The target is an HTH dtxR-type domain-containing protein from Eubacteriales, and the sequence used may cover just one domain of it. The site is a largely helical surface with a short loop, where lysine, arginine and acidic side chains sit among hydrophobic ones. The binder is a 119-residue nanobody, numbered sequentially rather than by an antibody scheme. All structures and binding effects described here are computed predictions, not laboratory measurements.

Target sequence: MELGKSKEDYLKAILILQKKIGNVHSVNVAEYMSVSKASVSVAVKQLRNKGYLVVDESGNLCFSQKGQKLASQVYERYDFLTKLFCQFGVPVEIARKDACLLEHDISNESFERLKCVFA

Starting nanobody: QVKLQESGGGLVQPGGSLRLSCASSVPLSSFLYMGWYRQAPGKQRELVAGISLNGITSYADSVKGRFTISRDDAKNTVFLQMNSLTTEDTAVYYCNAADLLDPSIYEYWGQGTQVTVSS

Structure prediction before any mutation:
């Protein structure tokens, strides 16, 4: 629930929102992930305490160096798996959903082999 | 700015045929996946048919054998040929495309074209 996967989903969501809208606030995360503001507040506090996020003077969610690295790693898996499924003819909406499910569970060995064959 | 424009909708009798077109303002090679969705009043949008960049097609069970998706790269256009139409096919039909480079984030939608199957 809170172990790794949940926190990684928040980091990925923040990264995606930064790409889409630039300046990201907790309300944007709540809307994007379809979760309560309270849940986002708890998750953001935890990610700040663990050194993954900072909140600037304007309330923007920003990555630390550690946070950027982890968010980028999760995003790479998500993006690659989405592209792979689409190449096989999986509709993009399903491809994104399935990529999101697989990105946390697939071993690095399997992921790297997929990249070698299909990249 | 990527723009998708649907055409070809209209009123048709049960058993009839229509061909929908989706014209893109950019080459179709800009997209990893393109698809047709439909939404009837009060219902959720549903996937009807899709085609990947490498030409692999997929269809919803409700339309298999009756609908055919195709692409014409020279015309920057994707088509949906709809045969043996029933009243259950009445909906607004939307063209959708997933970005080639960031398909996990960016997608594009047309404004929709109305298809009405009525006696």
């Amino acid at each position: 629930m809170e172990l790794g996967k949940s926190k990684e989903d928040y980091l990925k969501a923040i990264l995606i929102l930064q790409k889409k809208i630039g300046n990201v606030h907790s309300v944007n995360v709540a809307e994007y992930m379809s979760v309560s503001k309270a849940s986002v507040s708890v998750a953001v506090k935890q990610l700040r305490n663990k050194g993954y996020l900072v909140v600037d003077e304007s309330g923007n969610l920003c990555f630390s160096q550690k946070g950027q690295k982890l968010a980028s790693q999760v995003y790479e898996r998500y993006d690659f798996l989405t592209k792979l499924f689409c190449q096989f003819g999986v509709p993009v909406e399903i491809a994104r959903k399935d990529a999101c499910l697989l990105e946390h569970d697939i071993s690095n060995e399997s992921f790297e082999r997929l990249k070698c064959v299909f990249a | 700015q990527v723009k998708l424009q649907e055409s070809g909708g209209g009123l048709v009798q049960p058993g009839g045929s229509l061909r929908l077109s989706c014209a893109s303002s950019v080459p179709l090679s800009s997209f990893l996946y393109m698809g047709w969705y439909r939404q009837a009043p009060g219902k959720q949008r549903e996937l009807v048919a899709g085609i990947s960049l490498n030409g692999i097609t997929s269809y919803a069970d409700s339309v298999k054998g009756r609908f055919t998706i195709s692409r014409d790269d020279a015309k920057n256009t994707v088509f949906l040929q709809m045969n043996s139409l029933t009243t259950e096919d009445t909906a607004v039909y939307y063209c959708n495309a997933a970005d080639l480079l960031d398909p996990s984030i960016y997608e594009y939608w047309g404004q929709g074209t109305q298809v009405t199957v009525s006696s």

At the start, the binder's CDR3 loop lies against the target's helices, around Lys19, Tyr75, Asp79, Lys83 and Arg96. CDR1, CDR2 and framework residue Leu47 meet the target's stretch from Lys83 to Pro91. Each mutant is made from the current lead, the best design so far, and compared with it.

Is a mutant with glutamate in place of both Leu101 and Asp102 predicted to bind better, worse or the same as the starting design? In CDR3, Leu101 makes a backbone hydrogen bond to the target's Lys83, while Asp102 hydrogen-bonds to the target's Tyr75 and sits near the like charge of Asp79.

Better, and it becomes the current lead. Both hydrogen bonds survive, and Glu102 adds a salt bridge to the target's Lys19. Glutamate's extra carbon probably lets the charge reach that lysine and ease away from Asp79, though the two replacements share the credit.

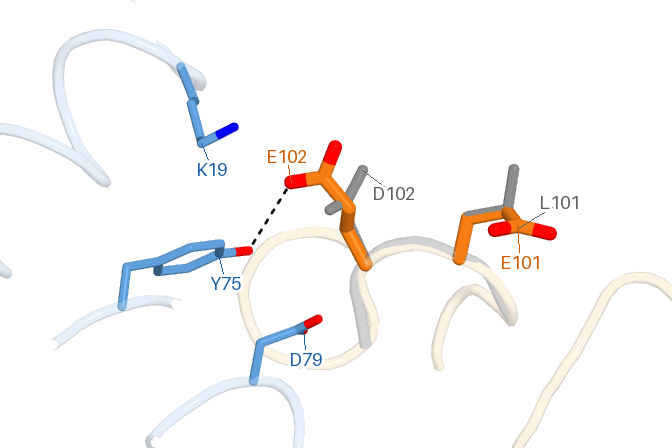
Glutamate at binder positions 101 and 102 beside the target's Lys19, Tyr75 and Asp79, with old side chains in gray, new ones in orange and target residues in blue. Each close-up shows one of several predicted models, with close polar atoms joined by dashes; only those that persist from model to model count as bonds in the text.

What would you anticipate from proline in place of Leu100 and lysine in place of Ser104, both in CDR3? Leu100 only grazes the target's Lys83, while Ser104 rests against Tyr78 and hydrogen-bonds to Asp79.

A large predicted decline, with no reliable binding pose. Proline may distort the loop, or the lysine may be repelled by the target's Arg96 and Lys83 despite having Asp79 nearby.

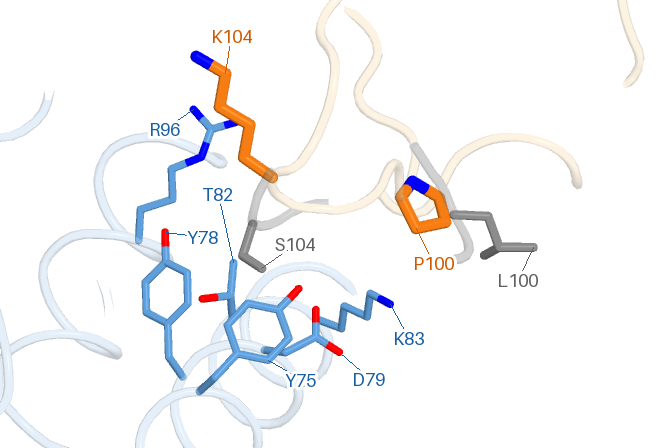
Pro100 and Lys104 of the binder, with the target's Tyr75, Tyr78, Asp79, Thr82, Lys83 and Arg96.

Does it help or hurt to put arginine in place of Tyr33, aspartate in place of Pro103 and alanine in place of Ser104? Tyr33, in CDR1, covers the target's Val90, Pro91 and Val92. Pro103, in CDR3, leans on the target's Lys83 and makes a backbone hydrogen bond to Arg96, and Ser104 meets Tyr78 and Asp79.

It is predicted to hurt badly, and no convincing complex forms. The mutant gives up an aromatic ring on a hydrophobic patch, a proline that stiffens the loop and a hydrogen-bonding hydroxyl. Any of these losses could be responsible.

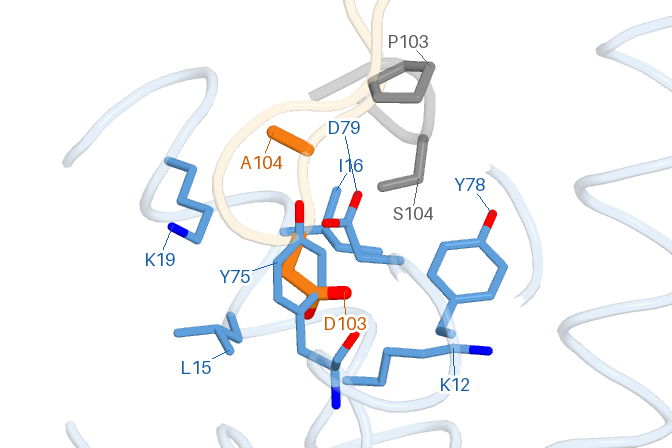
Asp103 and Ala104, with the mutant laid onto the earlier design's pose, near target residues including Ile16, Lys19, Tyr75 and Asp79.

Does glycine in place of Ser52 make the binder stick better? This CDR2 serine only brushes the target's Cys86, Gln87 and Gly89.

No, predicted binding is worse. Gly52 makes no lasting contact. The binder's Ser104 gains a backbone hydrogen bond to the target's Arg96, but Tyr33 loses the target's Val92 and Ile56 loses Gly89. Glycine's flexibility may loosen CDR2 and unsettle its neighbors.

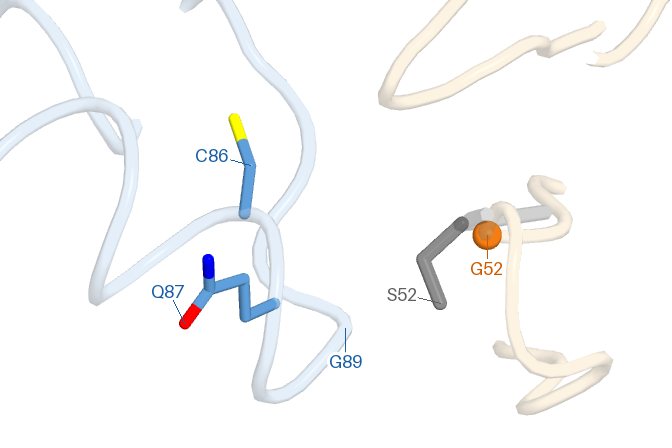
Glycine in place of the binder's Ser52, near the target's Cys86, Gln87 and Gly89.

Does the binder become less sticky with threonine in place of Ser58, glutamine in place of Leu100 and phenylalanine in place of Tyr106? Ser58, in CDR2, rests on the target's Pro91. In CDR3, Leu100 skims the target's Lys83, and Tyr106 skims Lys19 and Arg96.

No, it is predicted to be about equally sticky, so the lead is unchanged. Thr58 keeps Pro91 and adds a hydrogen bond to the backbone of the target's Gly89, while Gln100 and Phe106 stay at the fringe. These edge positions seem to tolerate modest changes, and an extra hydrogen bond does not guarantee a gain.

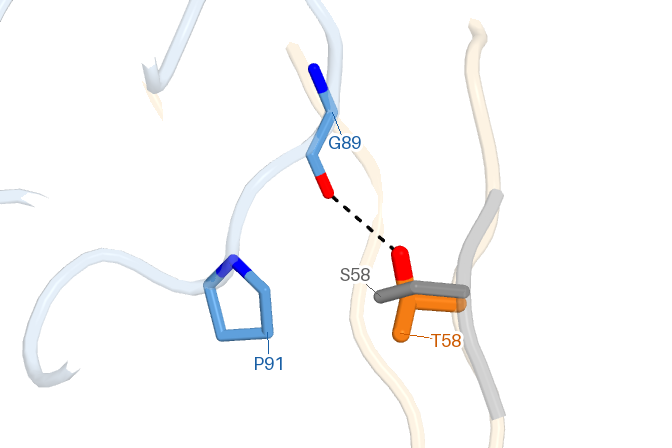
Threonine in place of the binder's Ser58, beside the target's Gly89 and Pro91.

Is tyrosine in place of Ser104 better, worse or the same for binding? The serine sits against the target's Tyr78 and bonds to Asp79.

Far worse by prediction, with no dependable pose. This replacement stands alone, so the effect belongs to position 104. A long, rigid ring probably cannot fit among the surrounding target side chains.

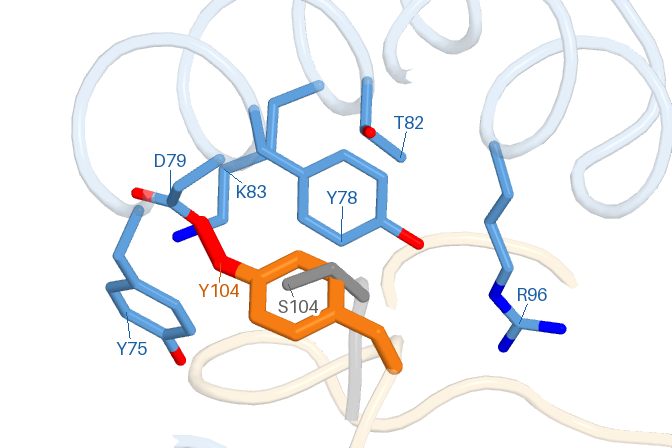
Tyrosine in place of the binder's Ser104, with the target's Tyr75, Tyr78, Asp79, Thr82, Lys83 and Arg96.

What would you expect from asparagine in place of Ile105? This CDR3 residue packs against the target's Lys19, Lys20 and Tyr75.

A steep decline in predicted binding, and the pose becomes uncertain. Lysine is charged only at its tip, and its hydrocarbon stem offers a greasy surface. A polar amide is likely a poor partner for those stems and the tyrosine ring.

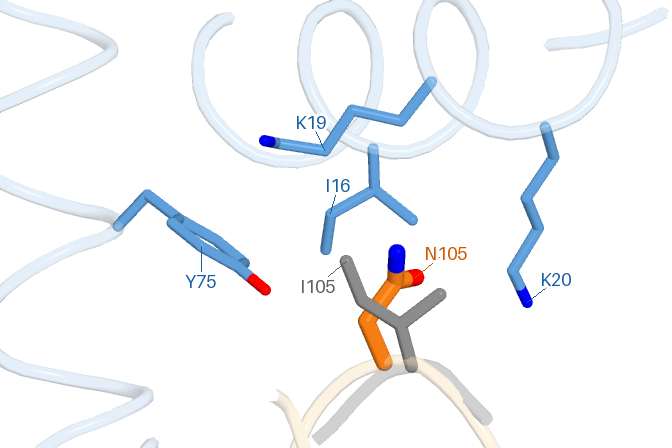
Asparagine in place of the binder's Ile105, with the target's Ile16, Lys19, Lys20 and Tyr75.

Does isoleucine in place of Asn54 help or hurt? Asn54, in CDR2, hydrogen-bonds to the backbone of the target's Gln87.

It hurts predicted binding. Ile54 hardly reaches Gln87, and its side chain cannot form a hydrogen bond. The likely cost is a polar contact lost with almost no packing in return.

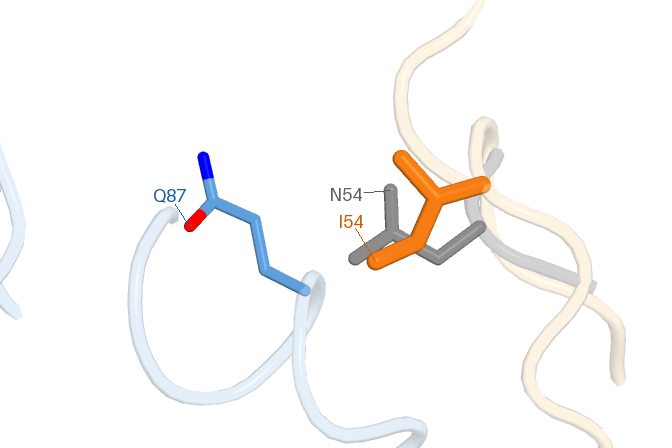
Isoleucine in place of the binder's Asn54, next to the target's Gln87.

Would aspartate in place of Leu32, together with valine in place of Ser52, make the binder stick better? Leu32, in CDR1, lies on the target's Lys83 and Cys86, and Ser52 lightly touches Cys86, Gln87 and Gly89.

No, predicted binding is much worse, and no trustworthy pose emerges. Aspartate might seem to suit Lys83, but it removes the hydrophobic cover from that lysine and Cys86. The branched valine may also crowd the target's loop.

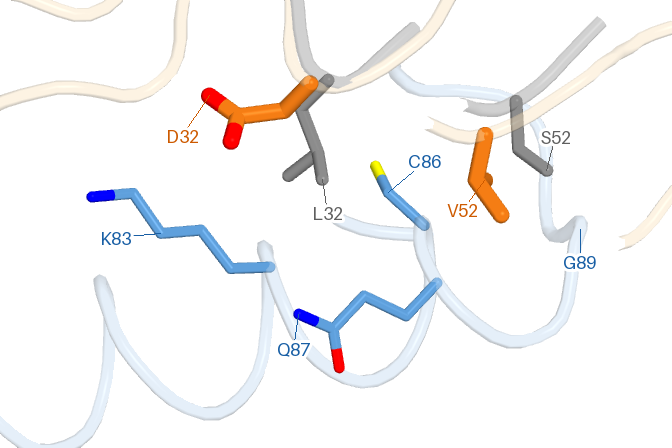
Asp32 and Val52 of the binder, with the target's Lys83, Cys86, Gln87 and Gly89.

Is the binder less sticky with leucine in place of Tyr33, glycine in place of Glu102 and threonine in place of Ser104? Tyr33 spans the target's Val90 to Val92, Glu102 bonds to Lys19 and Tyr75, and Ser104 contacts Tyr78 and Asp79.

Yes, it is predicted to be far less sticky, with no settled pose. Glycine removes the side chain that made the salt bridge, leucine lacks tyrosine's flat face, and threonine adds a branch close to the backbone. Their separate effects cannot be told apart.

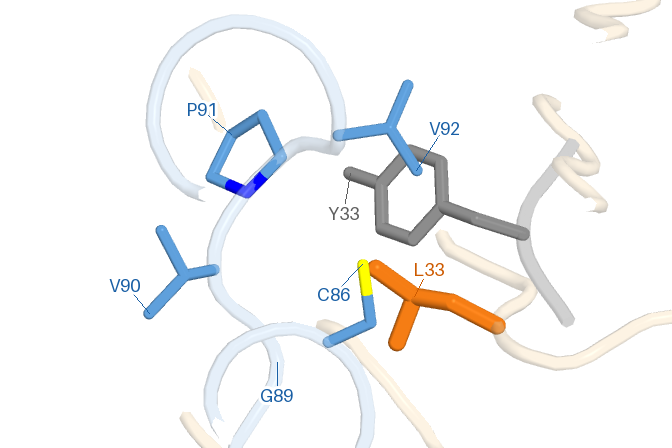
Leucine in place of the binder's Tyr33, with the target's Cys86, Gly89, Val90, Pro91 and Val92.

Is a mutant with glutamine in place of Leu32 and phenylalanine in place of Ile105 better, worse or the same? Leu32 packs against the target's Lys83 and Cys86, and Ile105 against Lys19, Lys20 and Tyr75.

Much worse, the prediction says, and the binder finds no credible placement. Glutamine brings polarity to a hydrophobic contact, while phenylalanine stays hydrophobic but may be too bulky. Either could account for the result.

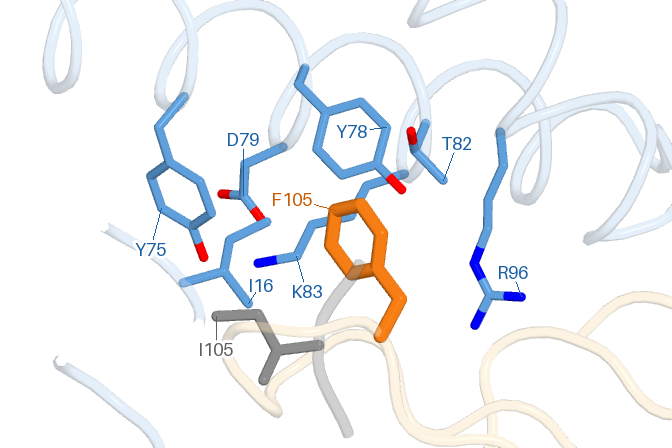
Phenylalanine in place of the binder's Ile105, with target residues including Ile16, Tyr75, Tyr78 and Arg96.

What would you anticipate from leucine in place of Ser104? The serine's partners are still the target's Tyr78 and, through a hydrogen bond, Asp79.

A large predicted improvement, and this mutant becomes the current lead. Leu104 nestles among the target's Tyr75, Tyr78, Asp79, Thr82 and Arg96. The gain comes even though the serine's hydrogen bond is gone and the binder's Glu102 loses its salt bridge to Lys19 and moves near Asp79. The target seems to have a pocket here that serine underfills and tyrosine overfills, but that a medium-sized hydrophobic side chain fits.

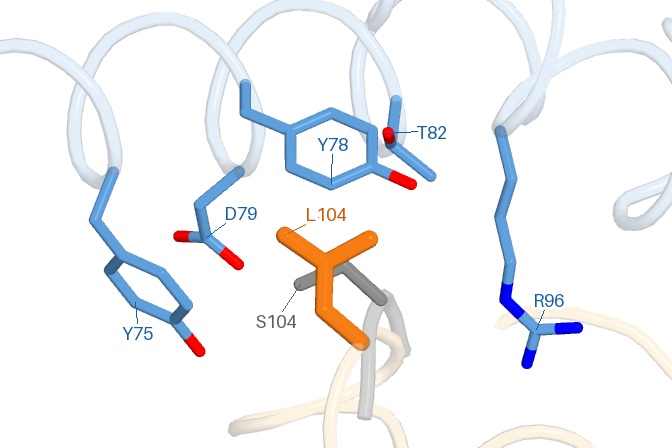
Leucine in place of the binder's Ser104, among the target's Tyr75, Tyr78, Asp79, Thr82 and Arg96.

Does tyrosine in place of Glu107 help or hurt? This CDR3 glutamate forms a salt bridge with the target's Arg96.

It is predicted to hurt. Tyr107 packs against the target's Val92 and Arg96 and hydrogen-bonds to Glu93, but the salt bridge is gone and the binder's Ile105 slips off Tyr75. The new contacts apparently cannot make up for the charge pair.

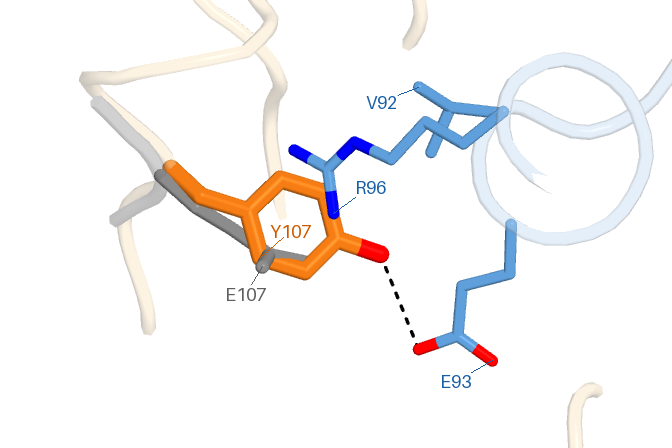
Tyrosine in place of the binder's Glu107, beside the target's Val92, Glu93 and Arg96.

Do tyrosine in place of Ser58, valine in place of Ile105 and aspartate in place of Glu107 make the binder stick better? Ser58 touches the target's Pro91, Ile105 now contacts Ile16, Lys19, Lys20 and Tyr75, and Glu107 pairs with Arg96.

Yes, predicted binding improves, and all three replacements pass into the current lead. Tyr58 rests on Pro91, Val105 keeps only the two lysines, and Asp107 preserves the salt bridge. The binder's Glu102 also regains its salt bridge to Lys19. Aromatic rings pack well on proline, and the shorter side chains may let CDR3 settle, but no one replacement can be credited.

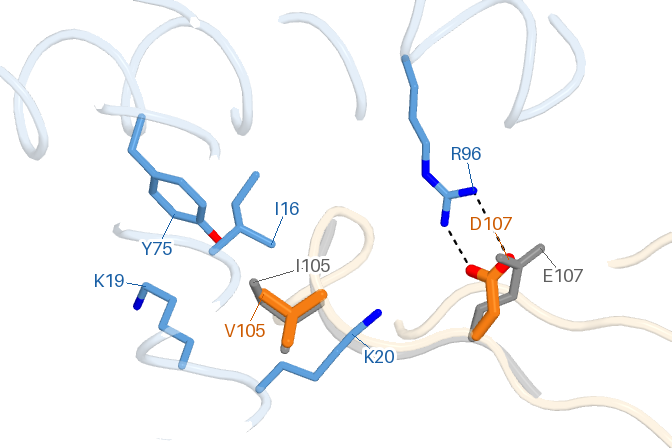
Val105 and Asp107 of the binder, with the target's Ile16, Lys19, Lys20, Tyr75 and Arg96.

Does the binder become less sticky with phenylalanine in place of both Leu100 and Leu104, and tryptophan in place of Val105? Leu100 grazes the target's Lys83, Leu104 fills the pocket around Tyr78 and Thr82, and Val105 lies on Lys19 and Lys20.

Yes, far less sticky by prediction, and the pose shifts. Phe100 packs on the target's Asp79 and Lys83, Phe104 moves out to the target's Ile16, Lys20 and Tyr32, and Trp105 swings over to Tyr78, Thr82, Val92 and Arg96. The binder's Tyr33 and Pro103 pick up Gly89 and Ile16 respectively, but Leu32 loses Cys86, and Glu101 and Pro103 lose Lys83. The large rings probably force CDR3 into a poorer arrangement.

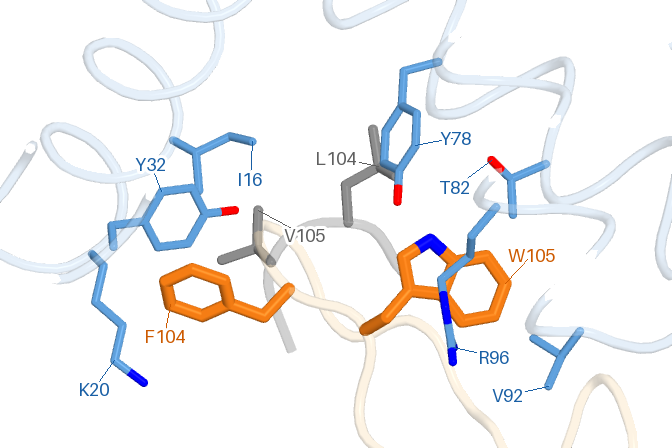
Phe104 and Trp105 of the binder, with the target's Ile16, Lys20, Tyr32, Tyr78, Thr82, Val92 and Arg96.

Is a mutant with phenylalanine in place of Leu32, glutamate in place of Tyr33 and aspartate in place of Leu100 better, worse or the same? Leu32 sits on the target's Lys83 and Cys86, Tyr33 covers Val90 to Val92, and Leu100 just reaches Lys83.

Far worse in the prediction, with no well-defined complex. A charge on the hydrophobic patch around Pro91 is a plausible cause, although Phe32 may crowd the target and Asp100 adds to an already acidic loop.

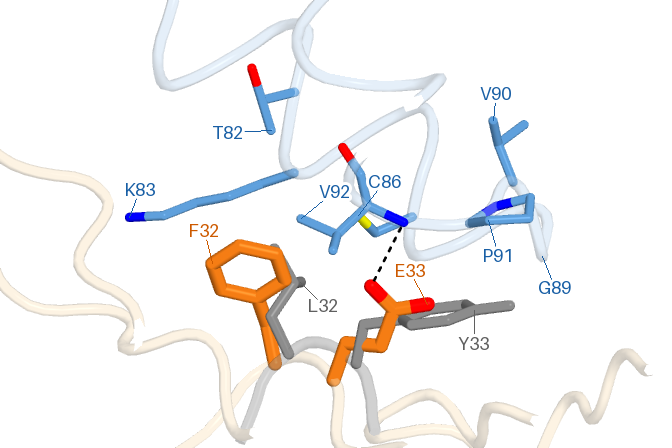
Phe32 and Glu33 of the binder, with target residues including Lys83, Cys86, Val90, Pro91 and Val92.

The best design overall carries Tyr58, Glu101, Glu102, Leu104, Val105 and Asp107. It is predicted to bind far better than the starting nanobody, with a confidently modelled interface in which framework Tyr37 also hydrogen-bonds to the target's Glu93.

Best design: QVKLQESGGGLVQPGGSLRLSCASSVPLSSFLYMGWYRQAPGKQRELVAGISLNGITYYADSVKGRFTISRDDAKNTVFLQMNSLTTEDTAVYYCNAADLEEPLVYDYWGQGTQVTVSS

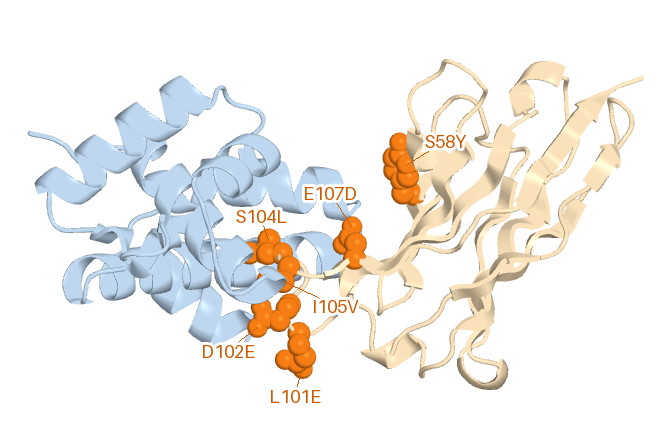
The whole complex, with the target in pale blue, the binder in pale orange and side chains that differ from the start as orange spheres.

Against this target, the predictions favor a CDR3 that combines snug hydrophobic packing with well-placed acids. The clearest preference is for leucine at binder position 104, in the pocket formed by the target's Tyr75, Tyr78, Asp79, Thr82 and Arg96. Beside it, position 105 suits valine or isoleucine against the stems of Lys19 and Lys20. Glutamate at 102 can reach the target's Lys19, an acid at 107 pairs with Arg96, and Glu101 and Pro103 contribute backbone hydrogen bonds.

Outside CDR3, the predictions favor keeping Ser52 and the hydrogen bond from Asn54 to the backbone of the target's Gln87. They also favor Leu32 on the target's Lys83 and Cys86, and Tyr33 on Val90 to Val92, though these two were only changed alongside other residues. The binder's Leu47, Ile56, Tyr58 and Ala98 complete the hydrophobic cover from the target's Phe88 to Val92, while positions 58, 100 and 106 appear to allow some variation. The changes to avoid are aromatic rings at 104 or 105, a polar side chain at 105, loss of the negative charge at 107, and probably charges at 32 or 33.